# A nanobody against a GntR family regulator

The surface this nanobody covers, on a GntR family transcriptional regulator from Micrococcaceae, combines an arginine-rich strand, leucine-rich helices and a loop between them. Every structure here is computed, and every effect on binding comes from calculation rather than experiment.

Target sequence: MVPPAITTVPSSMTAPPGWPVTRRPRLANGAPVSVDESWLPPHLLPDLLSSDLTGSLYRALGAAGHPVEQAEQTVEAAAASVETAALLGIAPGAPVLLFKRRSFTGTEEPGTPIEYAISTYRSDRYQVSMRLALG

Starting nanobody: EVQLVESGGGLVQAGESLRLSCAASGSISSFWMMGWYRQPPGKQREGVAAIIYLTFELYAESVKGRFAISKANAKNTVYLQMNSLRPEDTAVYYCKVIEDDTGYWGQGTQVTVSS

The two are predicted to dock like this:
Amino acid sequence: MVPPAITTVPSSMTAPPGWPVTRRPRLANGAPVSVDESWLPPHLLPDLLSSDLTGSLYRALGAAGHPVEQAEQTVEAAAASVETAALLGIAPGAPVLLFKRRSFTGTEEPGTPIEYAISTYRSDRYQVSMRLALG
Amino acid sequence: EVQLVESGGGLVQAGESLRLSCAASGSISSFWMMGWYRQPPGKQREGVAAIIYLTFELYAESVKGRFAISKANAKNTVYLQMNSLRPEDTAVYYCKVIEDDTGYWGQGTQVTVSS
Repeated sequence: MVPPAITTVPSSMTAPPGWPVTRRPRLANGAPVSVDESWLPPHLLPDLLSSDLTGSLYRALGAAGHPVEQAEQTVEAAAASVETAALLGIAPGAPVLLFKRRSFTGTEEPGTPIEYAISTYRSDRYQVSMRLALG
Repeated sequence: EVQLVESGGGLVQAGESLRLSCAASGSISSFWMMGWYRQPPGKQREGVAAIIYLTFELYAESVKGRFAISKANAKNTVYLQMNSLRPEDTAVYYCKVIEDDTGYWGQGTQVTVSS
């Protein structure tokens, strides 16, 4: 088991060049709670049409032969941009949590990238909780 | 629960066009996948076109350049524009959407392309 890392270095996680991006607000009870951005691998997505899609995108990718095997995620505090604030219905500059994730298929190191995602949550409604075991 | 109502199917000659519509009972912005499948006579259902995460369009190789998927958010409707139709495009066409982990299917609309 790899122990959790604590770092003070800014994240260098960036979107893969040439991958298309999609952006969507997520709602809870009719109100926006996050803005999700996803960069998807154009060469793997056509395989999704070869099967009946079920469940989440990750489940569908697995069924198409591209299981998500590993992911790296960072969580950062940030100030909401004007655009993000408008989509979330919060003040520009309001605090947000950025969840940056890089997902991989395959068990080798490094695995083959399959998604890069940024989820931006308004922090007045959401928090991160963890249970830690002493070893 | 999401209800899907398909329309626009029919009988056409090879080379002609049809536009299929799929009206959803809820906001289509909640679906991570919206798409069209088809079942040719005596064959298994196959994917035709899809919109992933509201913007990324996928097409089966057999329809690229002839079919175009689109949406109108204000109408909660997904479209399939089918141009240069061929007899092998004959099938029952189904709309499918996925919200979270749940997929919903329309009842199907028949498209018949005669030579």

Numbering runs sequentially along each chain, not by an antibody scheme. Residues are the binder's unless marked as the target's. Each variant alters the incumbent, the best design so far, which stays unless replaced.

## Variant 1

Q: Trp32 hydrogen-bonds to the target's Gly55 backbone and rests on target Ser56, Leu57 and Ala60. Leu58 meets target Leu45 and Leu49; Ala50 and Thr55 make glancing contact. What does p.Trp32Ile/p.Ala50Tyr/p.Thr55Asn/p.Leu58Tyr do?

A: It scores far below the incumbent, with no reliable binding arrangement. Isoleucine lacks tryptophan's broad ring and side-chain donor, one possible cause.

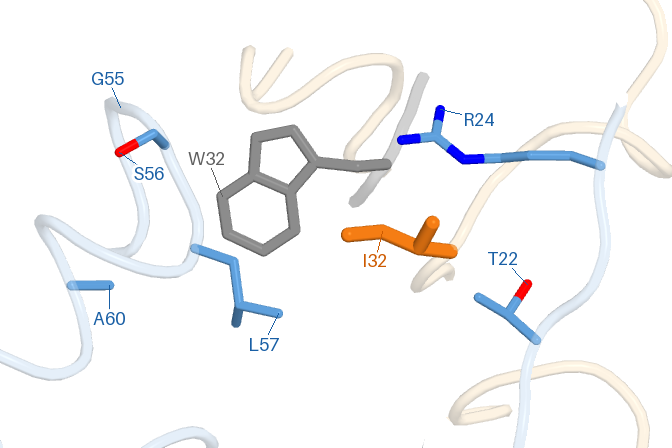
Change p.Trp32Ile near target Gly55, Ser56, Leu57 and Ala60, with the old side chain gray, the new orange and the target blue. Only one of the repeated predictions is pictured each time, with dashes for its possible hydrogen bonds; the text counts only contacts that most of the models share.

## Variant 2

Q: Leu54 grazes target Thr22, and Ile98 lies against target Leu53. How does p.Leu54His/p.Ile98Lys fare?

A: Predicted affinity falls, and the binder's placement is uncertain. A positive charge beside the target's leucine may be unwelcome.

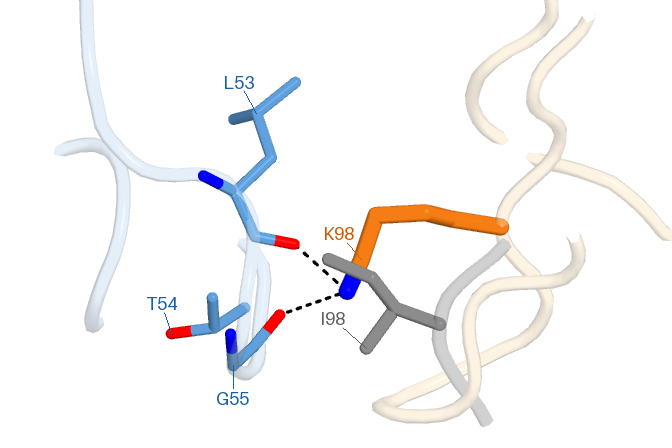
Change p.Ile98Lys near target Leu53, Thr54 and Gly55.

## Variant 3

Q: Phe56 covers target Pro20, Pro42 and Leu45; Thr102 has no lasting partner. What follows from p.Phe56Tyr/p.Thr102Asp?

A: The pair comes out ahead in the prediction and becomes the incumbent. Tyr56 keeps the same partners and Asp102 finds none, so contacts leave the gain unexplained.

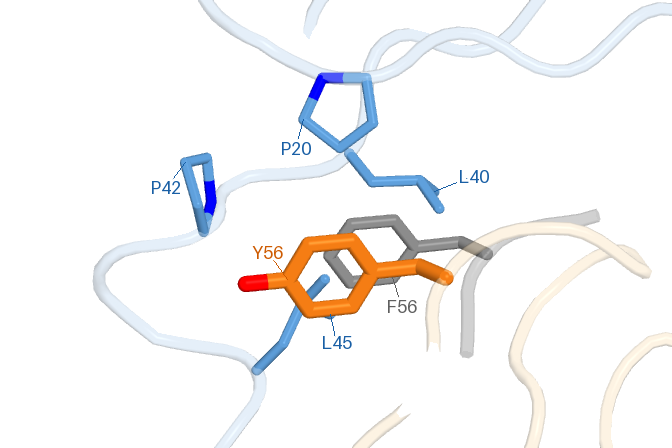
Change p.Phe56Tyr near target Pro20, Pro42 and Leu45.

## Variant 4

Q: Leu58 touches target Leu45, Pro46, Leu48 and Leu49, Asp100 forms a salt bridge with target Arg26, and Thr55 and Tyr59 are peripheral. What about p.Thr55Ser/p.Leu58Ile/p.Tyr59Phe/p.Asp100Asn?

A: These changes are expected to hurt. Ile58 misses target Leu48, and neutral Asn100 gives up the salt bridge, plausibly part of the cost.

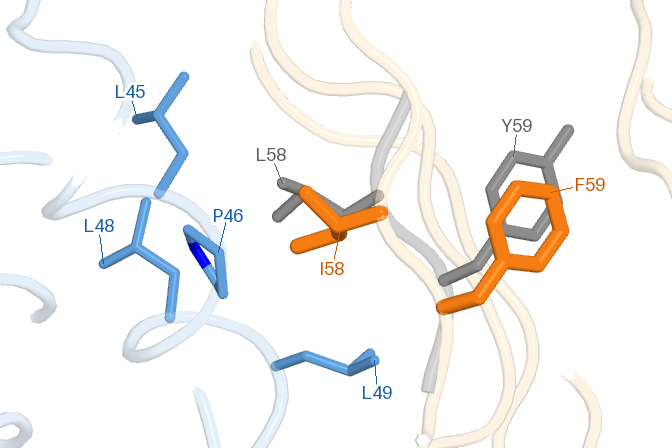
Changes p.Leu58Ile/p.Tyr59Phe near target Leu45, Pro46, Leu48 and Leu49.

## Variant 5

Q: Met33 and Ile98 touch target Leu53, Leu58 sits on the helical leucines, and Glu57 has no partner. How does p.Met33Ile/p.Glu57Pro/p.Leu58Ile/p.Ile98Asn compare?

A: Predicted affinity rises, making this the incumbent. Ile33 and Asn98 retain target Leu53, and Asn98 also hydrogen-bonds to the target's Gly55 backbone. Arg45 pairs with target Asp52, and Asp100 bonds backbone to backbone with target Ser56. Firmer loop contact may explain the gain; Ile58 is evidently tolerable.

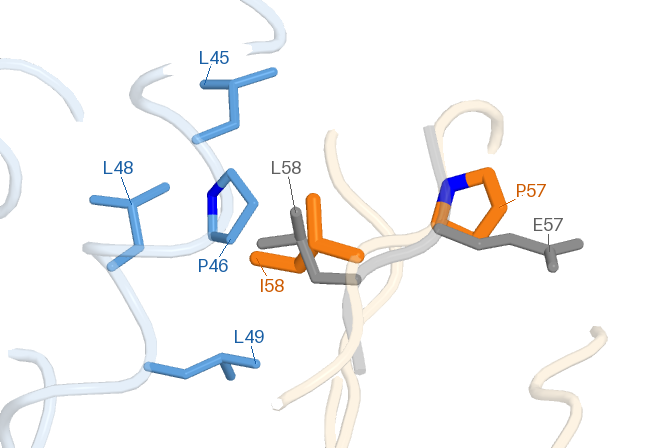
Changes p.Leu58Ile/p.Glu57Pro near target Leu45, Pro46, Leu48 and Leu49.

## Variant 6

Q: Ile52 leans on target Leu45, and Asp100 bonds to the target's Ser56 backbone. What does p.Ile52Pro/p.Asp100Ser bring?

A: It comes out far behind in the prediction, without a dependable pose. Proline may distort the CDR2 loop.

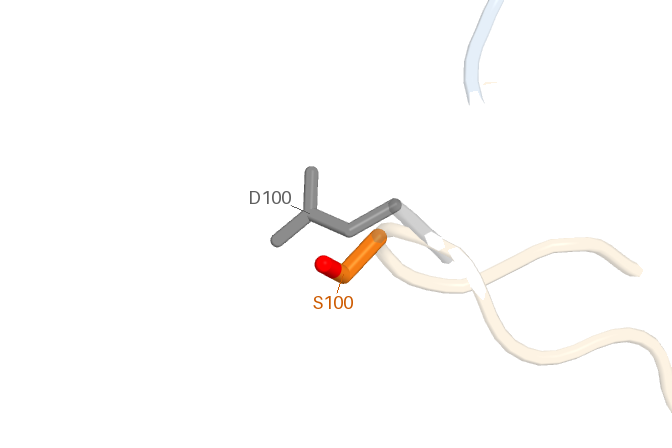
Change p.Asp100Ser, overlaid on the incumbent's pose, with no target residue near enough to draw.

## Variant 7

Q: Tyr53 contacts target Thr22, Arg24, Leu40 and Leu57; Asn98 holds target Leu53 and Gly55. Where does p.Tyr53Phe/p.Asn98Phe land?

A: It scores about level, so the incumbent stays. Phe53 shifts toward target Pro20 and Val21, Phe98 spreads along the target's loop, and Trp32 trades its hydrogen bond for packing on target Thr22 and Arg24. Gains and losses seemingly cancel.

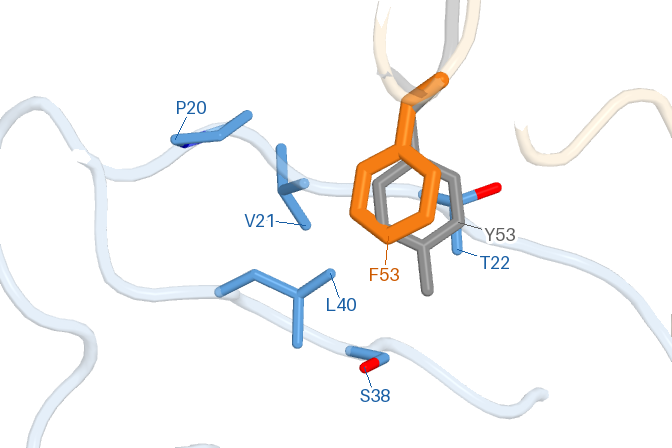
Change p.Tyr53Phe near target Pro20, Val21, Thr22 and Leu40, with the old binder overlaid on the new pose.

## Variant 8

Q: Trp32 and Asp100 bond to the target's loop, while Ile52 and Ile58 share target Leu45. What happens with p.Trp32Met/p.Ile52Trp/p.Ile58Tyr/p.Asp100Leu?

A: Predicted affinity falls sharply, and no convincing complex emerges. As in variant 1, Trp32 goes and Tyr58 arrives; lost ring contact or crowding could be responsible.

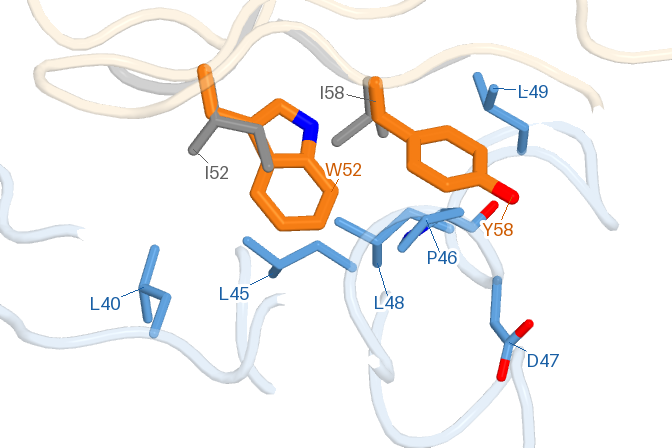
Changes p.Ile52Trp/p.Ile58Tyr, overlaid on the incumbent's pose, near target Leu40, Leu45 and Leu49.

## Variant 9

Q: Ile52 and Tyr56 touch target Leu45; Lys96 and Asp100 bond to the backbone of target Leu53 and Ser56, respectively. What is the effect of p.Ile52Glu/p.Tyr56Leu/p.Lys96Pro/p.Asp100Glu?

A: It scores far below the incumbent, its docking unresolved. Glutamate probably suits the nonpolar patch poorly, and proline cannot donate lysine's hydrogen bond.

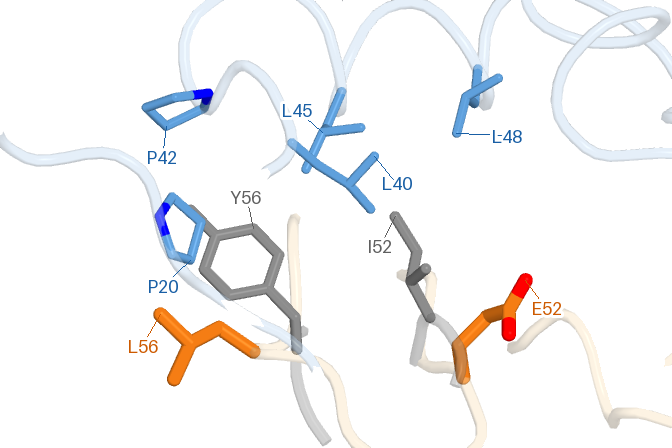
Changes p.Ile52Glu/p.Tyr56Leu, overlaid on the incumbent's pose, near target Pro20, Leu40 and Leu45.

## Variant 10

Q: Ile33 and Lys96 engage target Leu53, Ala50 brushes target Leu49, and Tyr53 reaches target Arg24. How does p.Ile33Leu/p.Ala50Thr/p.Tyr53Arg/p.Lys96Leu do?

A: The set is expected to hurt badly, and its pose is unreliable. Arg53 might repel the target's arginines, while Leu96 lacks a side-chain donor.

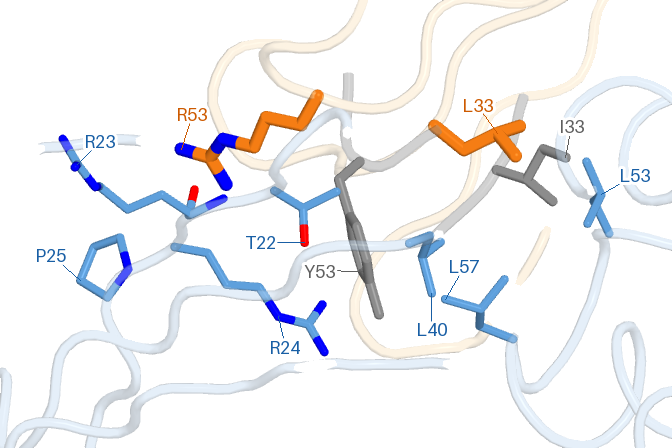
Changes p.Tyr53Arg/p.Ile33Leu near target Thr22, Arg23, Arg24 and Leu53.

## Variant 11

Q: Ile33 and Asn98 flank target Leu53; Leu54 and Pro57 lack steady partners. What comes of p.Ile33Met/p.Leu54Thr/p.Pro57Glu/p.Asn98Val?

A: It comes out behind in the prediction. Met33 keeps target Leu53, but Val98 only skims the loop. Asn98 and Trp32's bonds to target Gly55 disappear, as does Arg45's salt bridge, suggesting a looser hold there.

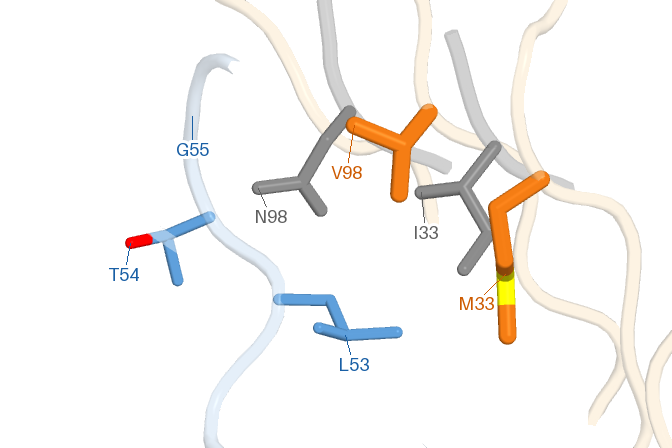
Changes p.Asn98Val/p.Ile33Met near target Leu53, Thr54 and Gly55.

## Variant 12

Q: Ile33, Tyr53 and Tyr56 touch target Leu53, Leu40 and Leu45, respectively; Asp101 grazes target Arg59. What does p.Ile33Arg/p.Tyr53His/p.Tyr56Asp/p.Asp101Glu do?

A: Predicted affinity falls steeply, with no trustworthy placement. Burying Arg33 and Asp56 against leucines would probably be costly.

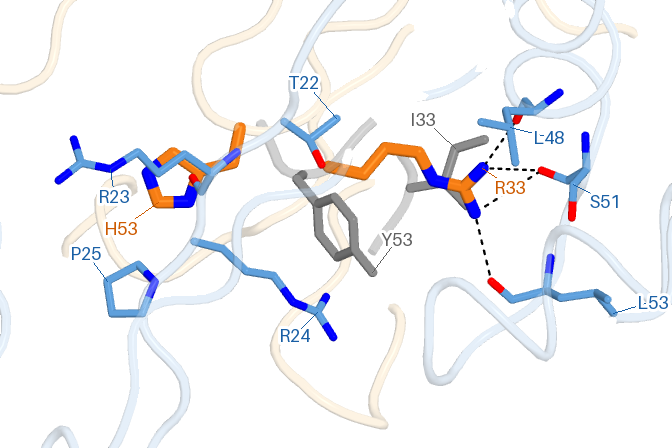
Changes p.Tyr53His/p.Ile33Arg near target Thr22, Arg24 and Leu53.

## Variant 13

Q: Tyr53 touches target Thr22 and Arg24, Asn98 bonds to target Gly55, and Tyr59 and Asp101 make fleeting contact. How about p.Tyr53Phe/p.Tyr59His/p.Asn98Asp/p.Asp101Glu?

A: It scores below the incumbent. Glu101 gains a salt bridge with target Arg59, but Asp98 loses the Gly55 bond, and Gly47 its backbone bond to target Leu49. Those losses may outweigh the new charge pair.

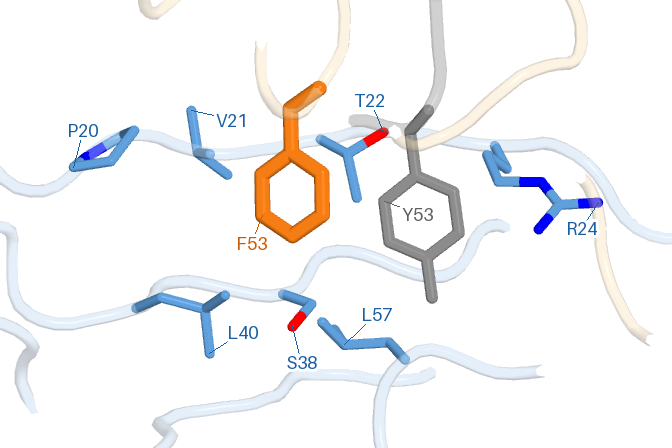
Change p.Tyr53Phe near target Val21, Thr22, Ser38, Leu40 and Leu57.

## Variant 14

Q: Ile52 rests on target Leu45, and Leu54 has no regular contact. What follows from p.Ile52Tyr/p.Leu54Ser?

A: The pair is expected to hurt. Tyr52 adds target Thr22 and Leu40, while Ser54 finds nothing. Tyr53 loses target Leu40 and Asn98 loses target Leu53, so the new ring may displace its neighbours.

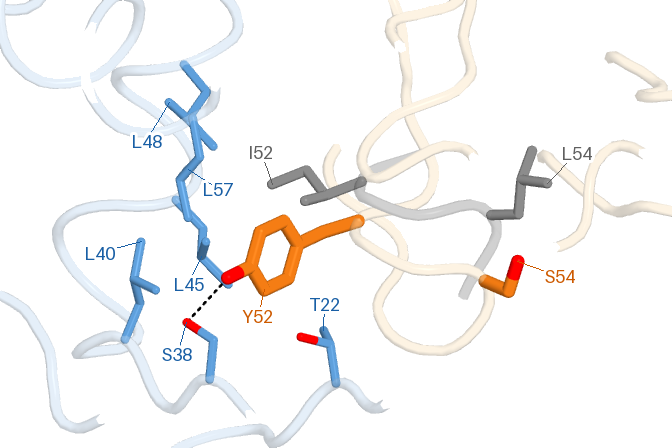
Changes p.Ile52Tyr/p.Leu54Ser near target Thr22, Leu40 and Leu45.

## Variant 15

Q: Ile52 meets target Leu45, Tyr53 spans target Thr22, Arg24, Leu40 and Leu57, and Leu54 and Glu99 lack partners. How does p.Ile52Leu/p.Tyr53Ser/p.Leu54Ser/p.Glu99Asp fare?

A: It scores far above the incumbent and replaces it. Ser53 hydrogen-bonds to target Thr22 and the Arg23 backbone, and Ser54 to the target's Val21 backbone. Leu52 moves onto target Pro20 and Thr22, and Trp32 gains a backbone bond to that threonine. Removing the ring probably lets CDR2 reach the strand, which could explain why Ser54 bonds here but not in variant 14.

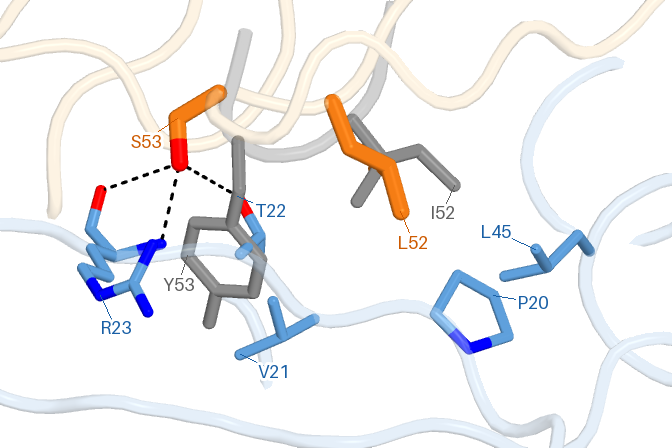
Changes p.Tyr53Ser/p.Ile52Leu near target Pro20, Val21, Thr22 and Arg23, with the old binder overlaid on the new pose.

## Variant 16

Q: Thr55 has no steady contact. Asp100 now forms salt bridges with target Arg24 and Arg26, close to target Asp36. What does p.Thr55Gly/p.Asp100Tyr bring?

A: It comes out ahead in the prediction and takes over as incumbent. Tyr100 lies against both arginines and hydrogen-bonds to target Asp36, while Tyr37 gains packing on the target's loop. Replacing repulsion with a hydrogen bond likely helps, though the binder's new glycine may contribute.

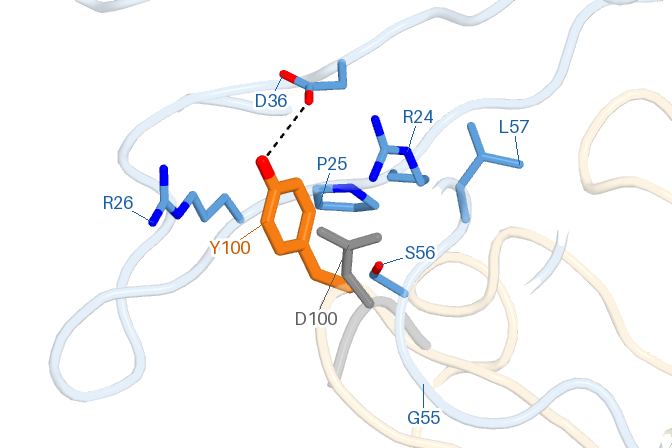
Change p.Asp100Tyr near target Arg24, Arg26 and Asp36.

## Variant 17

Q: Phe31 brushes target Arg23, Ser53 bonds to the strand, Lys96 bonds to the backbone of target Asp52 and Leu53, and Tyr100 holds target Asp36. What happens with p.Phe31Asp/p.Ser53Tyr/p.Lys96Thr/p.Tyr100Asp?

A: Predicted affinity falls a long way. Tyr53, Thr96 and Asp100 lose their predecessors' hydrogen bonds. Salt bridges from Asp100 to target Arg26 and Asp101 to target Arg24 apparently cannot compensate.

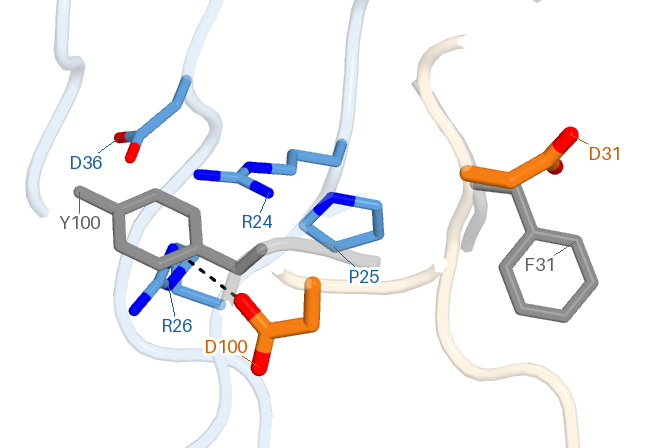
Changes p.Tyr100Asp/p.Phe31Asp near target Arg24, Arg26 and Asp36.

## What this target favors

Variant 16, carrying the changes from variants 3, 5 and 15, is the best overall. It scores far above the start, with a confidently predicted interface.

Final nanobody: EVQLVESGGGLVQAGESLRLSCAASGSISSFWIMGWYRQPPGKQREGVAAILSSGYPIYAESVKGRFAISKANAKNTVYLQMNSLRPEDTAVYYCKVNDYDDGYWGQGTQVTVSS

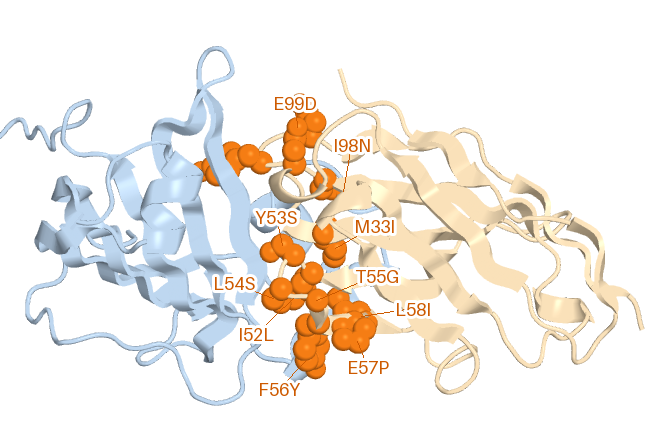
The final complex, target pale blue and binder pale orange, with side chains that differ from the start as orange spheres.

The predictions favor small hydrogen-bonding residues, Ser53 and Ser54, against the target's Val21–Arg23 strand. They favor broad rings at Trp32, spanning target Thr22, Arg24, Leu57 and Ala60, and at Tyr100, which meets the target's arginines while bonding to its Asp36.

Leu52, Tyr56 and Ile58 supply nonpolar surface for target Pro20, Leu45 and Leu49, as Ile33 does for target Leu53. The target's loop takes backbone hydrogen bonds from Tyr37, Lys96 and Asn98, while its Asp52 pairs with Arg45 and touches Trp105.

Because changes came in groups, individual roles remain inferences. The predictions argue against charges facing the leucines, bulky rings at binder positions 52 and 58, losing Trp32 or Lys96, and trading backbone hydrogen bonds for salt bridges.